The target was YxdL, an ABC transporter ATP-binding protein from the PVC group of bacteria. Its binding site was made up of helices, strands and loops that presented a mixture of nonpolar and charged side chains.

Target sequence: MAEEERPALEVKRLVKTFGGKENPVTVLDGVDLTLARGDFVAVMGPSGSGKSTLLHLIAGLLTCDGGEIRVGGERISEMDDAAVTRFRRRRIGLVFQDFNLIPTLTAEENIALPLLLDRKPPGPAVIEEVLARFALTPRRTYLPDRLSGGERQRVAIARALVTRPDIVLADEPTGNLDSPAGRAFCDLLSAMNQEEACTILMVSHDPVVAAAARRVHLLKDGRFVDAFDTEHDPARVASRYLEAMGETPAAPHR

Starting nanobody (VHH): QVQLVESGGGLVQPGGSLRLSCAASGFSFITLEANWVRQPPGKGLEWVSGILMKSGSTTYADSVEGRFTIIRDNDKKMVYLQMTSLKTEDTAVYYCAREVIIIEDGNPRLEIVEGQGTQVTVSS

Backbone model:
């Protein structure tokens, strides 16, 4: 009851600085972000805006210098090594641009790995259901080098979801895909959000990809500068992005 | 790129002992967790043991608890599996799998890396 009513993600006044005392660079400067369970949110910004840093902090891969992060009600910003490692494995699904499939494991072995490492080997029914859900049954024994790009992405997503995480984090997940494959990937994320009530936070610089999410937050120089509903309209997203990022005066002599 | 190499497998009689090694090499990485998994002939993957590299906390599958010991050496970037009281059902290819953070220009990246495996055969 109380857990189901809590946000899937709460980021409060988050600060991240690199470079130590001699040459500090603040990459995130007091950002706030909240996702309700079942939200599909994108964070957009140019290279260097802090969007991947934000995602890595939420995943517990970096430690923050201020503020706090809660995932599924748990304050991951204060967890020790054992706790954050176990939490990330069980409660956070990760999808990266290069997918990180293990080349010596089959598709089904890659999908099952998070459960295997958590000492809970998946039962035959769980594996059959996941393979069918992602249209991977005919490819279950294939190694990654025999899978298409689209099949590899589906394996990576299935692996990220097999633990039934509180949130899925995706870092530029279509950056290595051509346009049809990128569209198919976005459709798959949308289906998972709508059909499985999966909570998704995605970072991207591409308005077409970000439009798959219901809302976009625009990140610039370590701060959120806008947030809006996408209406699943890439042109709307692109327009708002250009307005926020193109504020440099072009013709001051008029 | 992080690479893992397993070694120490071989043929041994029931009741015998072997020590498997998992060596890691590569540029600027930290191992978070290391695991041994195995694949018996004609069967799927089976988790064997795990260790958190920072805390040293260990876990074992019920089938090997009391007989196998996972050991870390953070300075040498090594993980070992000391196997004793080996049984014929321990026959498998043993893989070392690690969760690592790769550090590039202050932007860490999580990867799961696995070695090629080492064969352990327990036969009289």
């Amino acid at each position: 009851m109380a857990e189901e009513e809590r946000p899937a993600l709460e980021v409060k006044r988050l600060v991240k600085t690199f470079g130590g005392k001699e040459n500090p660079v603040t990459v995130l400067d007091g950002v706030d972000l909240t996702l309700a369970r079942g939200d599909f949110v994108a964070v957009m910004g140019p290279s260097g805006s802090g969007k991947s840093t934000l995602l890595h902090l939420i995943a517990g891969l970096l430690t923050c210098d201020g503020g706090e992060i809660r995932v599924g009600g748990e304050r991951i910003s204060e967890m020790d090594d054992a706790a954050v490692t176990r939490f990330r494995r069980r409660r956070i699904g990760l999808v990266f641009q290069d997918f990180n499939l293990i080349p010596t494991l089959t598709a089904e072995e890659n999908i099952a790995l998070p459960l295997l490492l958590d000492r809970k080997p998946p039962g035959p029914a769980v594996i059959e259901e996941v393979l069918a859900r992602f249209a991977l049954t005919p490819r279950r024994t294939y190694l990654p080098d025999r899978l298409s790009g689209g099949e590899r992405q589906r394996v990576a997503i299935a692996r990220a979801l097999v633990t039934r995480p509180d949130i899925v984090l995706a870092d530029e997940p279509t950056g290595n895909l051509d346009s049809p494959a990128g569209r198919a990937f976005c459709d798959l994320l949308s289906a998972m959000n709508q059909e499985e009530a999966c909570t998704i936070l995605m970072v991207s610089h591409d308005p077409v990809v970000a439009a798959a999410a219901r809302r976009v937050h625009l990140l610039k120089d370590g701060r959120f500068v806008d947030a809006f509903d996408t209406e699943h309209d890439p042109a709307r997203v692109a327009s708002r992005y250009l307005e926020a990022m193109g504020e440099t005066p072009a013709a001051p002599h008029r | 790129q992080v690479q893992l190499v397993e070694s120490g497998g071989g043929l041994v009689q029931p009741g015998g002992s072997l020590r498997l090694s998992c060596a890691a090499s590569g540029f600027s990485f930290i191992t978070l967790e290391a695991n041994w998994v195995r694949q018996p002939p004609g069967k799927g993957l089976e988790w064997v043991s795990g260790i958190l590299m920072k805390s040293g906390s260990t876990t074992y599958a019920d089938s090997v608890e009391g007989r196998f010991t996972i050991i870390r050496d953070n300075d040498k970037k090594m993980v070992y599996l000391q196997m004793t009281s080996l049984k014929t059902e321990d026959t498998a290819v043993y893989y070392c799998a690690r969760e690592v953070i790769i550090i590039e220009d202050g932007n860490p990246r999580l990867e799961i890396v696995e070695g090629q495996g080492t064969q352990v055969t327990v036969s009289s």

Residues are numbered sequentially along each chain, without an antibody numbering scheme. All structures and changes in binding described here were computed, and none was measured.

At the start, binder Leu52 lay against target Ala82 and Thr85, and binder Leu110 against target Leu61 and Phe96. Binder Leu45 and Trp47 covered the area around target Leu116, while binder Glu33 formed a salt bridge with target Arg89. Each step made substitutions in the working design, meaning the best binder so far.

## Step 1: Position 32

Leu32Tyr was predicted to bind worse and was dropped. The leucine had made no stable contact with the target, and the tyrosine variant could not be placed reliably, so the contacts did not explain the loss.

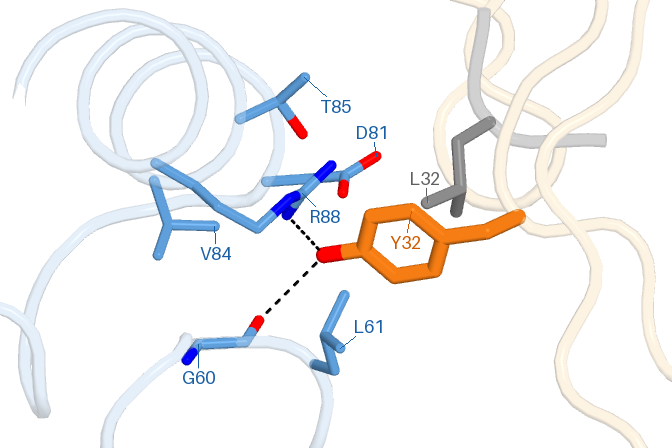
Leu32Tyr near target Leu61, Asp81, Thr85 and Arg88, with the old side chain in gray, the new one in orange and target residues in blue. Here and below, any dashes link polar atoms that lie close in one sampled model; the text follows the consensus of the predictions, so the two can differ.

## Step 2: Position 107

Asn107Ile made binding less likely, by the model, and was also discarded. The asparagine had no lasting target contact to lose. With the variant's position on the target uncertain, the cost of this polar-to-nonpolar exchange went unexplained.

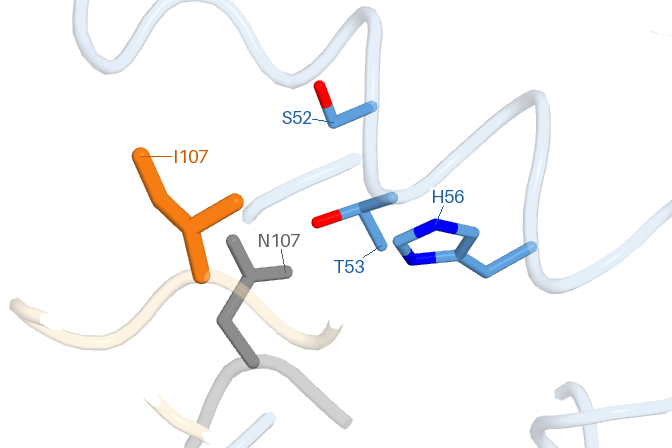
Asn107Ile with target Ser52, Thr53 and His56.

## Step 3: Positions 52 and 109

Together, Leu52Ile and Arg109Leu were predicted to bind far worse, and neither was kept. Binder Leu52 had rested on target Ala82 and Thr85, whereas binder Arg109 only grazed target Asp98. The variant gave no dependable model of the complex. Isoleucine's branch near the backbone may have fitted poorly, or the lost positive charge may have mattered.

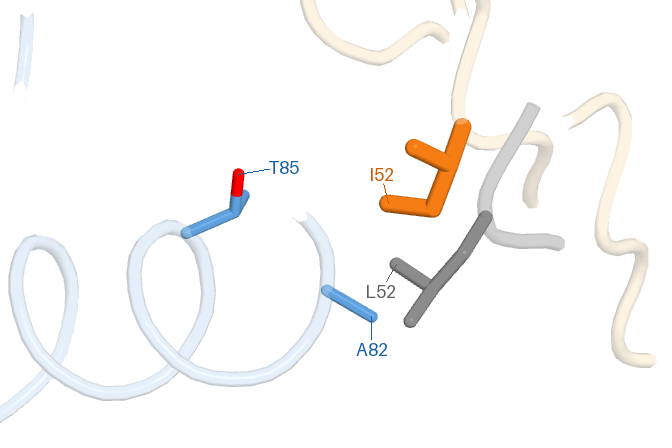
Leu52Ile beside target Ala82 and Thr85.

## Step 4: Position 108

Pro108Leu was predicted to bind better and entered the working design. Leucine preserved the backbone hydrogen bond to target His56 and added packing against that residue and target Leu62. Binder Leu110 also gained contact with target Leu94. The extra packing may have helped, as may releasing the loop from proline's rigid ring.

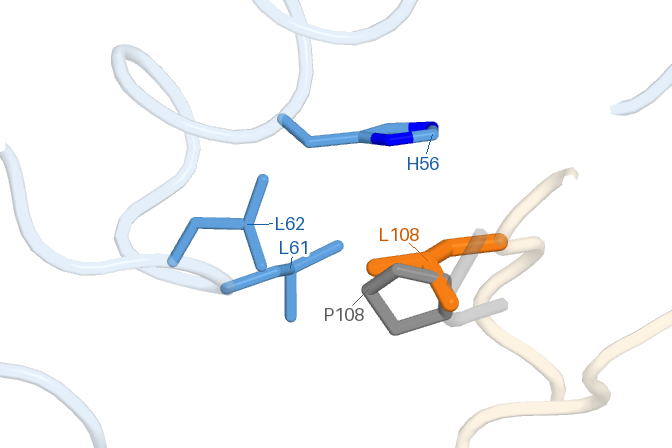
Pro108Leu with target His56, Leu61 and Leu62.

## Step 5: Position 111

Glu111Gln left predicted binding about the same and was not adopted. Both side chains lay against target Asn100. The neutral amide removed a negative charge close to target Asp98, which gained a salt bridge with binder Arg109, but this apparently better charge match brought no clear benefit.

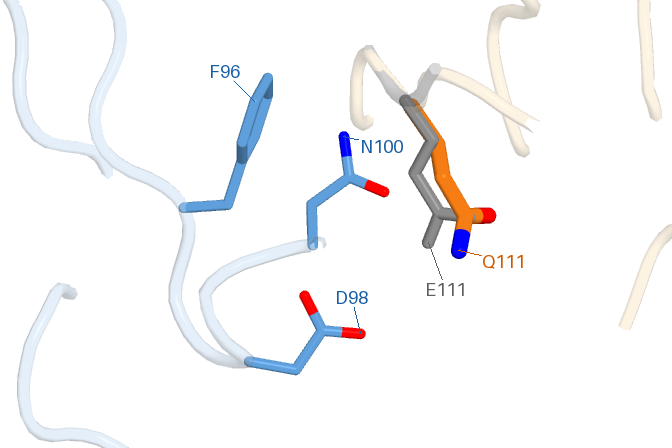
Glu111Gln near target Phe96, Asp98 and Asn100.

## Step 6: Positions 33, 110 and 112

With Glu33Gln, Leu110Lys and Ile112Val, the nanobody was far less likely to bind, by the model, and all three were rejected. Binder Glu33 had paired with target Arg89, and binder Leu110 had nestled against target Leu61, Leu94 and Phe96. Binder Ile112 had contacted target Leu113 and made a backbone hydrogen bond to target Asn100.

No trustworthy arrangement emerged for the variant. Neutralizing a salt bridge, bringing a charge to a hydrophobic patch and shortening a packing side chain were all plausible causes, but could not be separated.

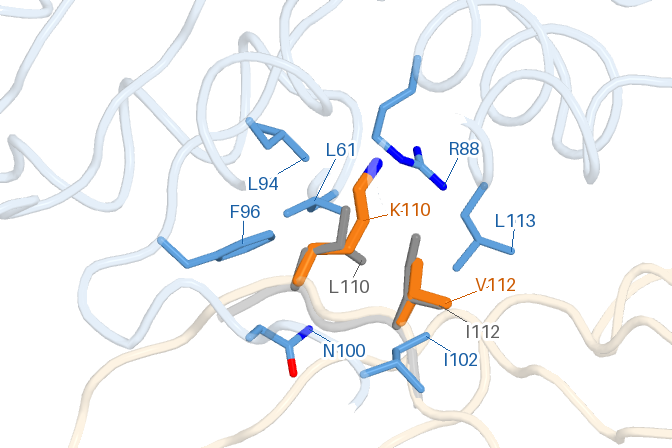
Leu110Lys and Ile112Val laid onto the earlier design's pose, near target Leu61, Leu94, Phe96, Asn100 and Leu113.

## Step 7: Position 110

Leu110Tyr made binding more likely, by the model, and was carried forward. Like leucine, tyrosine met target Leu61, Leu94 and Phe96, and its broad aromatic ring may have covered this hydrophobic patch more fully. A salt bridge also appeared between binder Glu99 and target Arg89.

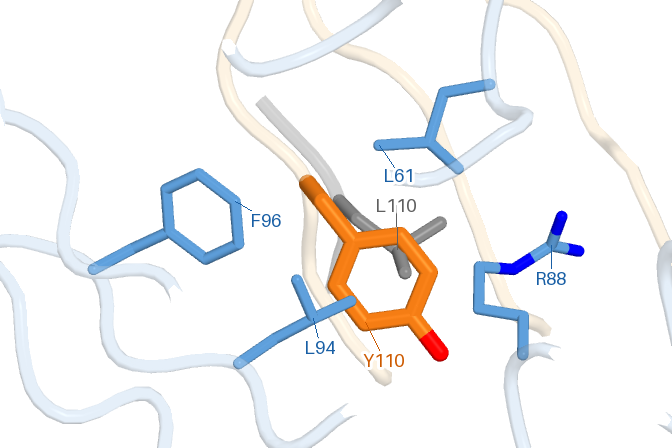
Leu110Tyr among target Leu61, Arg88, Leu94 and Phe96.

## Step 8: Position 108

The Leu108Tyr variant was predicted to bind about as well as the working design, so leucine stayed. Tyrosine kept contact with target Leu62 and reached target Phe18, but gave up the packing and backbone hydrogen bond at target His56. Binder Glu99 also lost its bridge to target Arg89. Gains and losses may have cancelled.

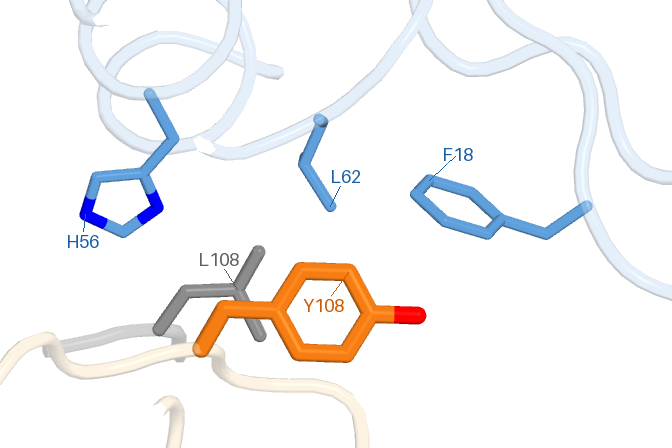
Leu108Tyr with target Phe18, His56 and Leu62.

## Step 9: Positions 108 and 111

Leu108Lys combined with Glu111Gln was predicted to bind better, and both joined the working design. Lysine gave up leucine's packing and backbone hydrogen bond, only brushing target Phe18 and His56. Glutamine stayed against target Asn100 and again removed the like charge beside target Asp98.

Both substitutions made the loop more positive, which might have suited that aspartate. However, Glu111Gln alone had made little difference in an earlier design and Leu108Lys was never tested alone, so neither could take the credit.

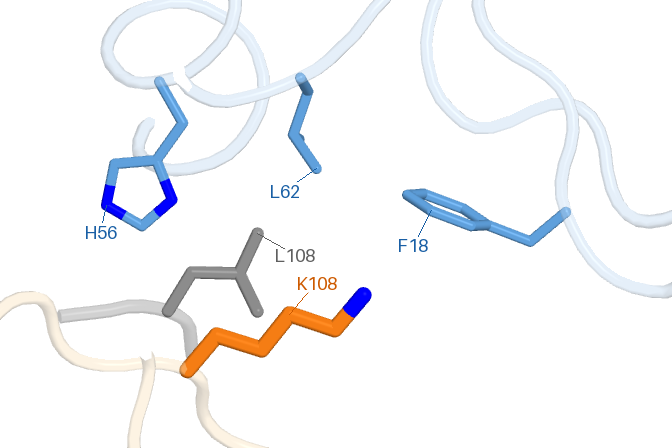
Leu108Lys near target Phe18, His56 and Leu62.

## Step 10: Position 52

Leu52Gly was predicted to bind far worse and was discarded. Leucine had covered target Asp81, Ala82 and Thr85, whereas glycine held no persistent contact. Binder Ser55 also lost its backbone hydrogen bond to target Asp81, suggesting that the leucine side chain helped seat this binder loop on the target helix.

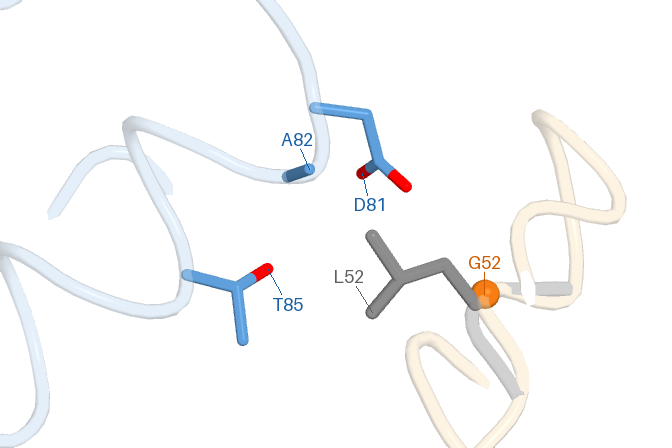
Leu52Gly beside target Asp81, Ala82 and Thr85.

## Step 11: Positions 108, 109 and 110

Lys108Asn, Arg109Gln and Tyr110Gly together made binding much less likely, by the model, and were not kept. Asparagine replaced lysine's light contacts with a backbone hydrogen bond to target His56. Glutamine, however, lost arginine's salt bridge to target Asp98 and made only glancing contacts. Glycine merely skimmed target His56, Leu61 and Phe96 in place of tyrosine's packing, and binder Ser55 lost a hydrogen bond to target Asp81. The missing ring and salt bridge were both likely contributors.

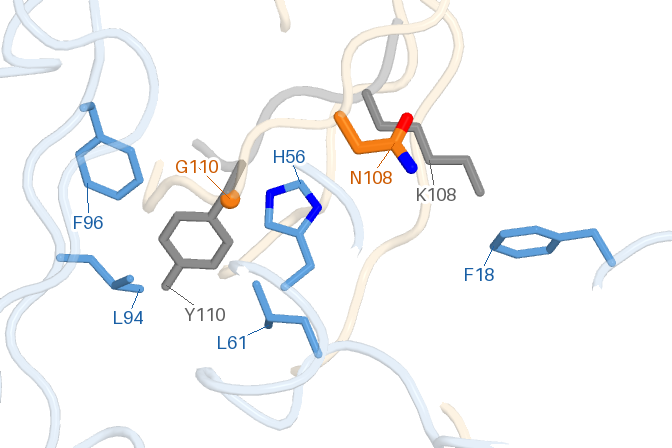
Tyr110Gly and Lys108Asn with target Phe18, His56, Leu61, Leu94 and Phe96.

## Step 12: Position 110

With Tyr110Pro, the nanobody was predicted to bind worse, so tyrosine remained. Proline lay against target His56, Leu61 and Phe96 but no longer reached target Leu94. Its small ring probably covered the patch less well and may also have constrained the backbone.

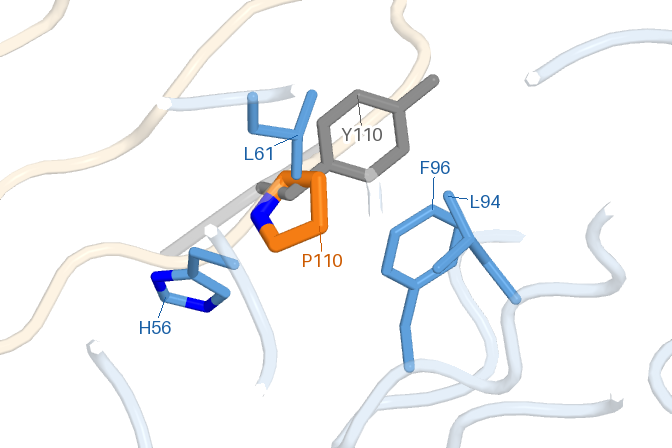
Tyr110Pro among target His56, Leu61, Leu94 and Phe96.

## Step 13: Position 52

Leu52Met was about equally likely to bind, by the model, and was not adopted. Methionine reproduced leucine's packing against target Asp81, Ala82 and Thr85, although binder Glu99 lost a salt bridge it had by then formed with target Arg88. A flexible nonpolar side chain of similar size could apparently do leucine's job.

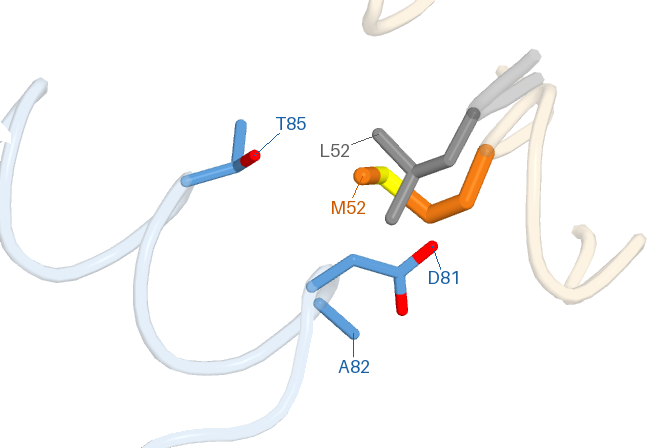
Leu52Met beside target Asp81, Ala82 and Thr85.

## Step 14: Position 105

Predicted binding was essentially unchanged by Asp105Gly, and aspartate was retained. Neither residue engaged the target consistently, which probably explained why the side chain was dispensable.

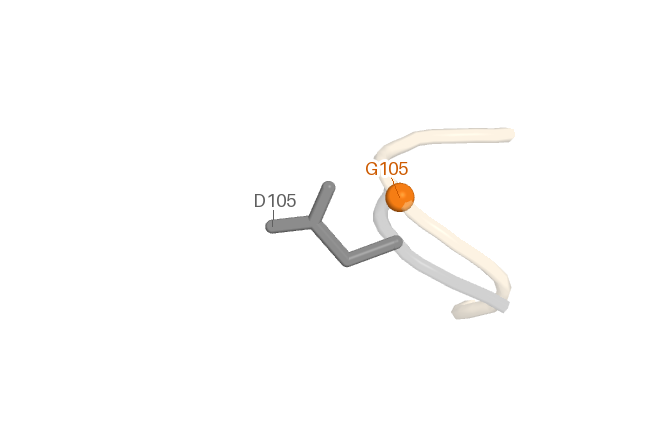
Asp105Gly, with no target residue close enough to be drawn.

## Step 15: Positions 32, 57 and 101

The combination of Leu32Tyr, Ser57Lys and Ile101Leu was predicted to bind better and became the working design. Where binder Leu32 had only grazed target Leu61, tyrosine packed against it and hydrogen-bonded to its backbone. Binder Ile101 had no stable contact at this stage, but leucine reached target His56. Lysine, like serine, scarcely met target Ala82, and binder Glu33 gained packing against target Thr85.

The new contacts offered a plausible explanation without singling out one substitution. Leu32Tyr alone had fared worse in step 1, so its effect may have depended on the surrounding sequence.

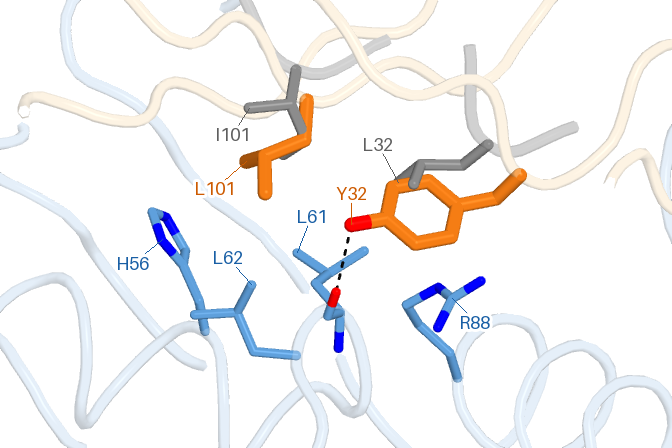
Leu32Tyr and Ile101Leu with target His56, Leu61, Leu62 and Arg88.

## The resulting design

The best design came from step 15 and was predicted to bind far better than the starting nanobody, with a confidently modelled interface. It carried Leu32Tyr, Ser57Lys, Ile101Leu, Pro108Lys, Leu110Tyr and Glu111Gln.

Final sequence: QVQLVESGGGLVQPGGSLRLSCAASGFSFITYEANWVRQPPGKGLEWVSGILMKSGKTTYADSVEGRFTIIRDNDKKMVYLQMTSLKTEDTAVYYCAREVLIIEDGNKRYQIVEGQGTQVTVSS

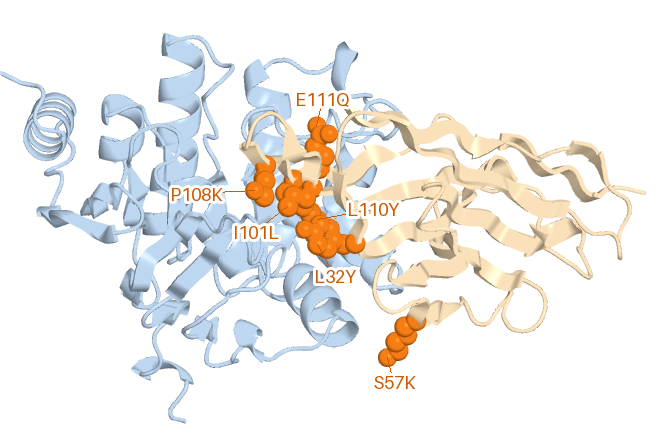
The whole final complex, with the target in pale blue, the binder in pale orange and side chains that differ from the start as orange spheres.

## What the target wanted

The predictions most clearly favored two packing anchors on the binder. Position 110 did best with aromatic tyrosine over target Leu61, Leu94 and Phe96, and position 52 with leucine or methionine against target Asp81, Ala82 and Thr85. Binder Val37, Leu45 and Trp47 formed a further nonpolar contact around target Leu116, though they were never varied.

Around these anchors, the favored design matched charges: binder Glu33 with target Arg89 and Arg119, binder Glu99 with target Arg88, and binder Arg109 with target Asp98, supported by neutral binder Gln111. Binder Tyr32 and Leu101 added packing but were favored only within a combination, while position 108 accommodated leucine, tyrosine or, alongside Gln111, lysine.

The predictions argued against glycine at binder position 52, isoleucine at 107 and proline at 108 or 110. Combined substitutions also cautioned, less directly, against isoleucine at 52, glycine or lysine at 110, and removing the charges at 33 and 109.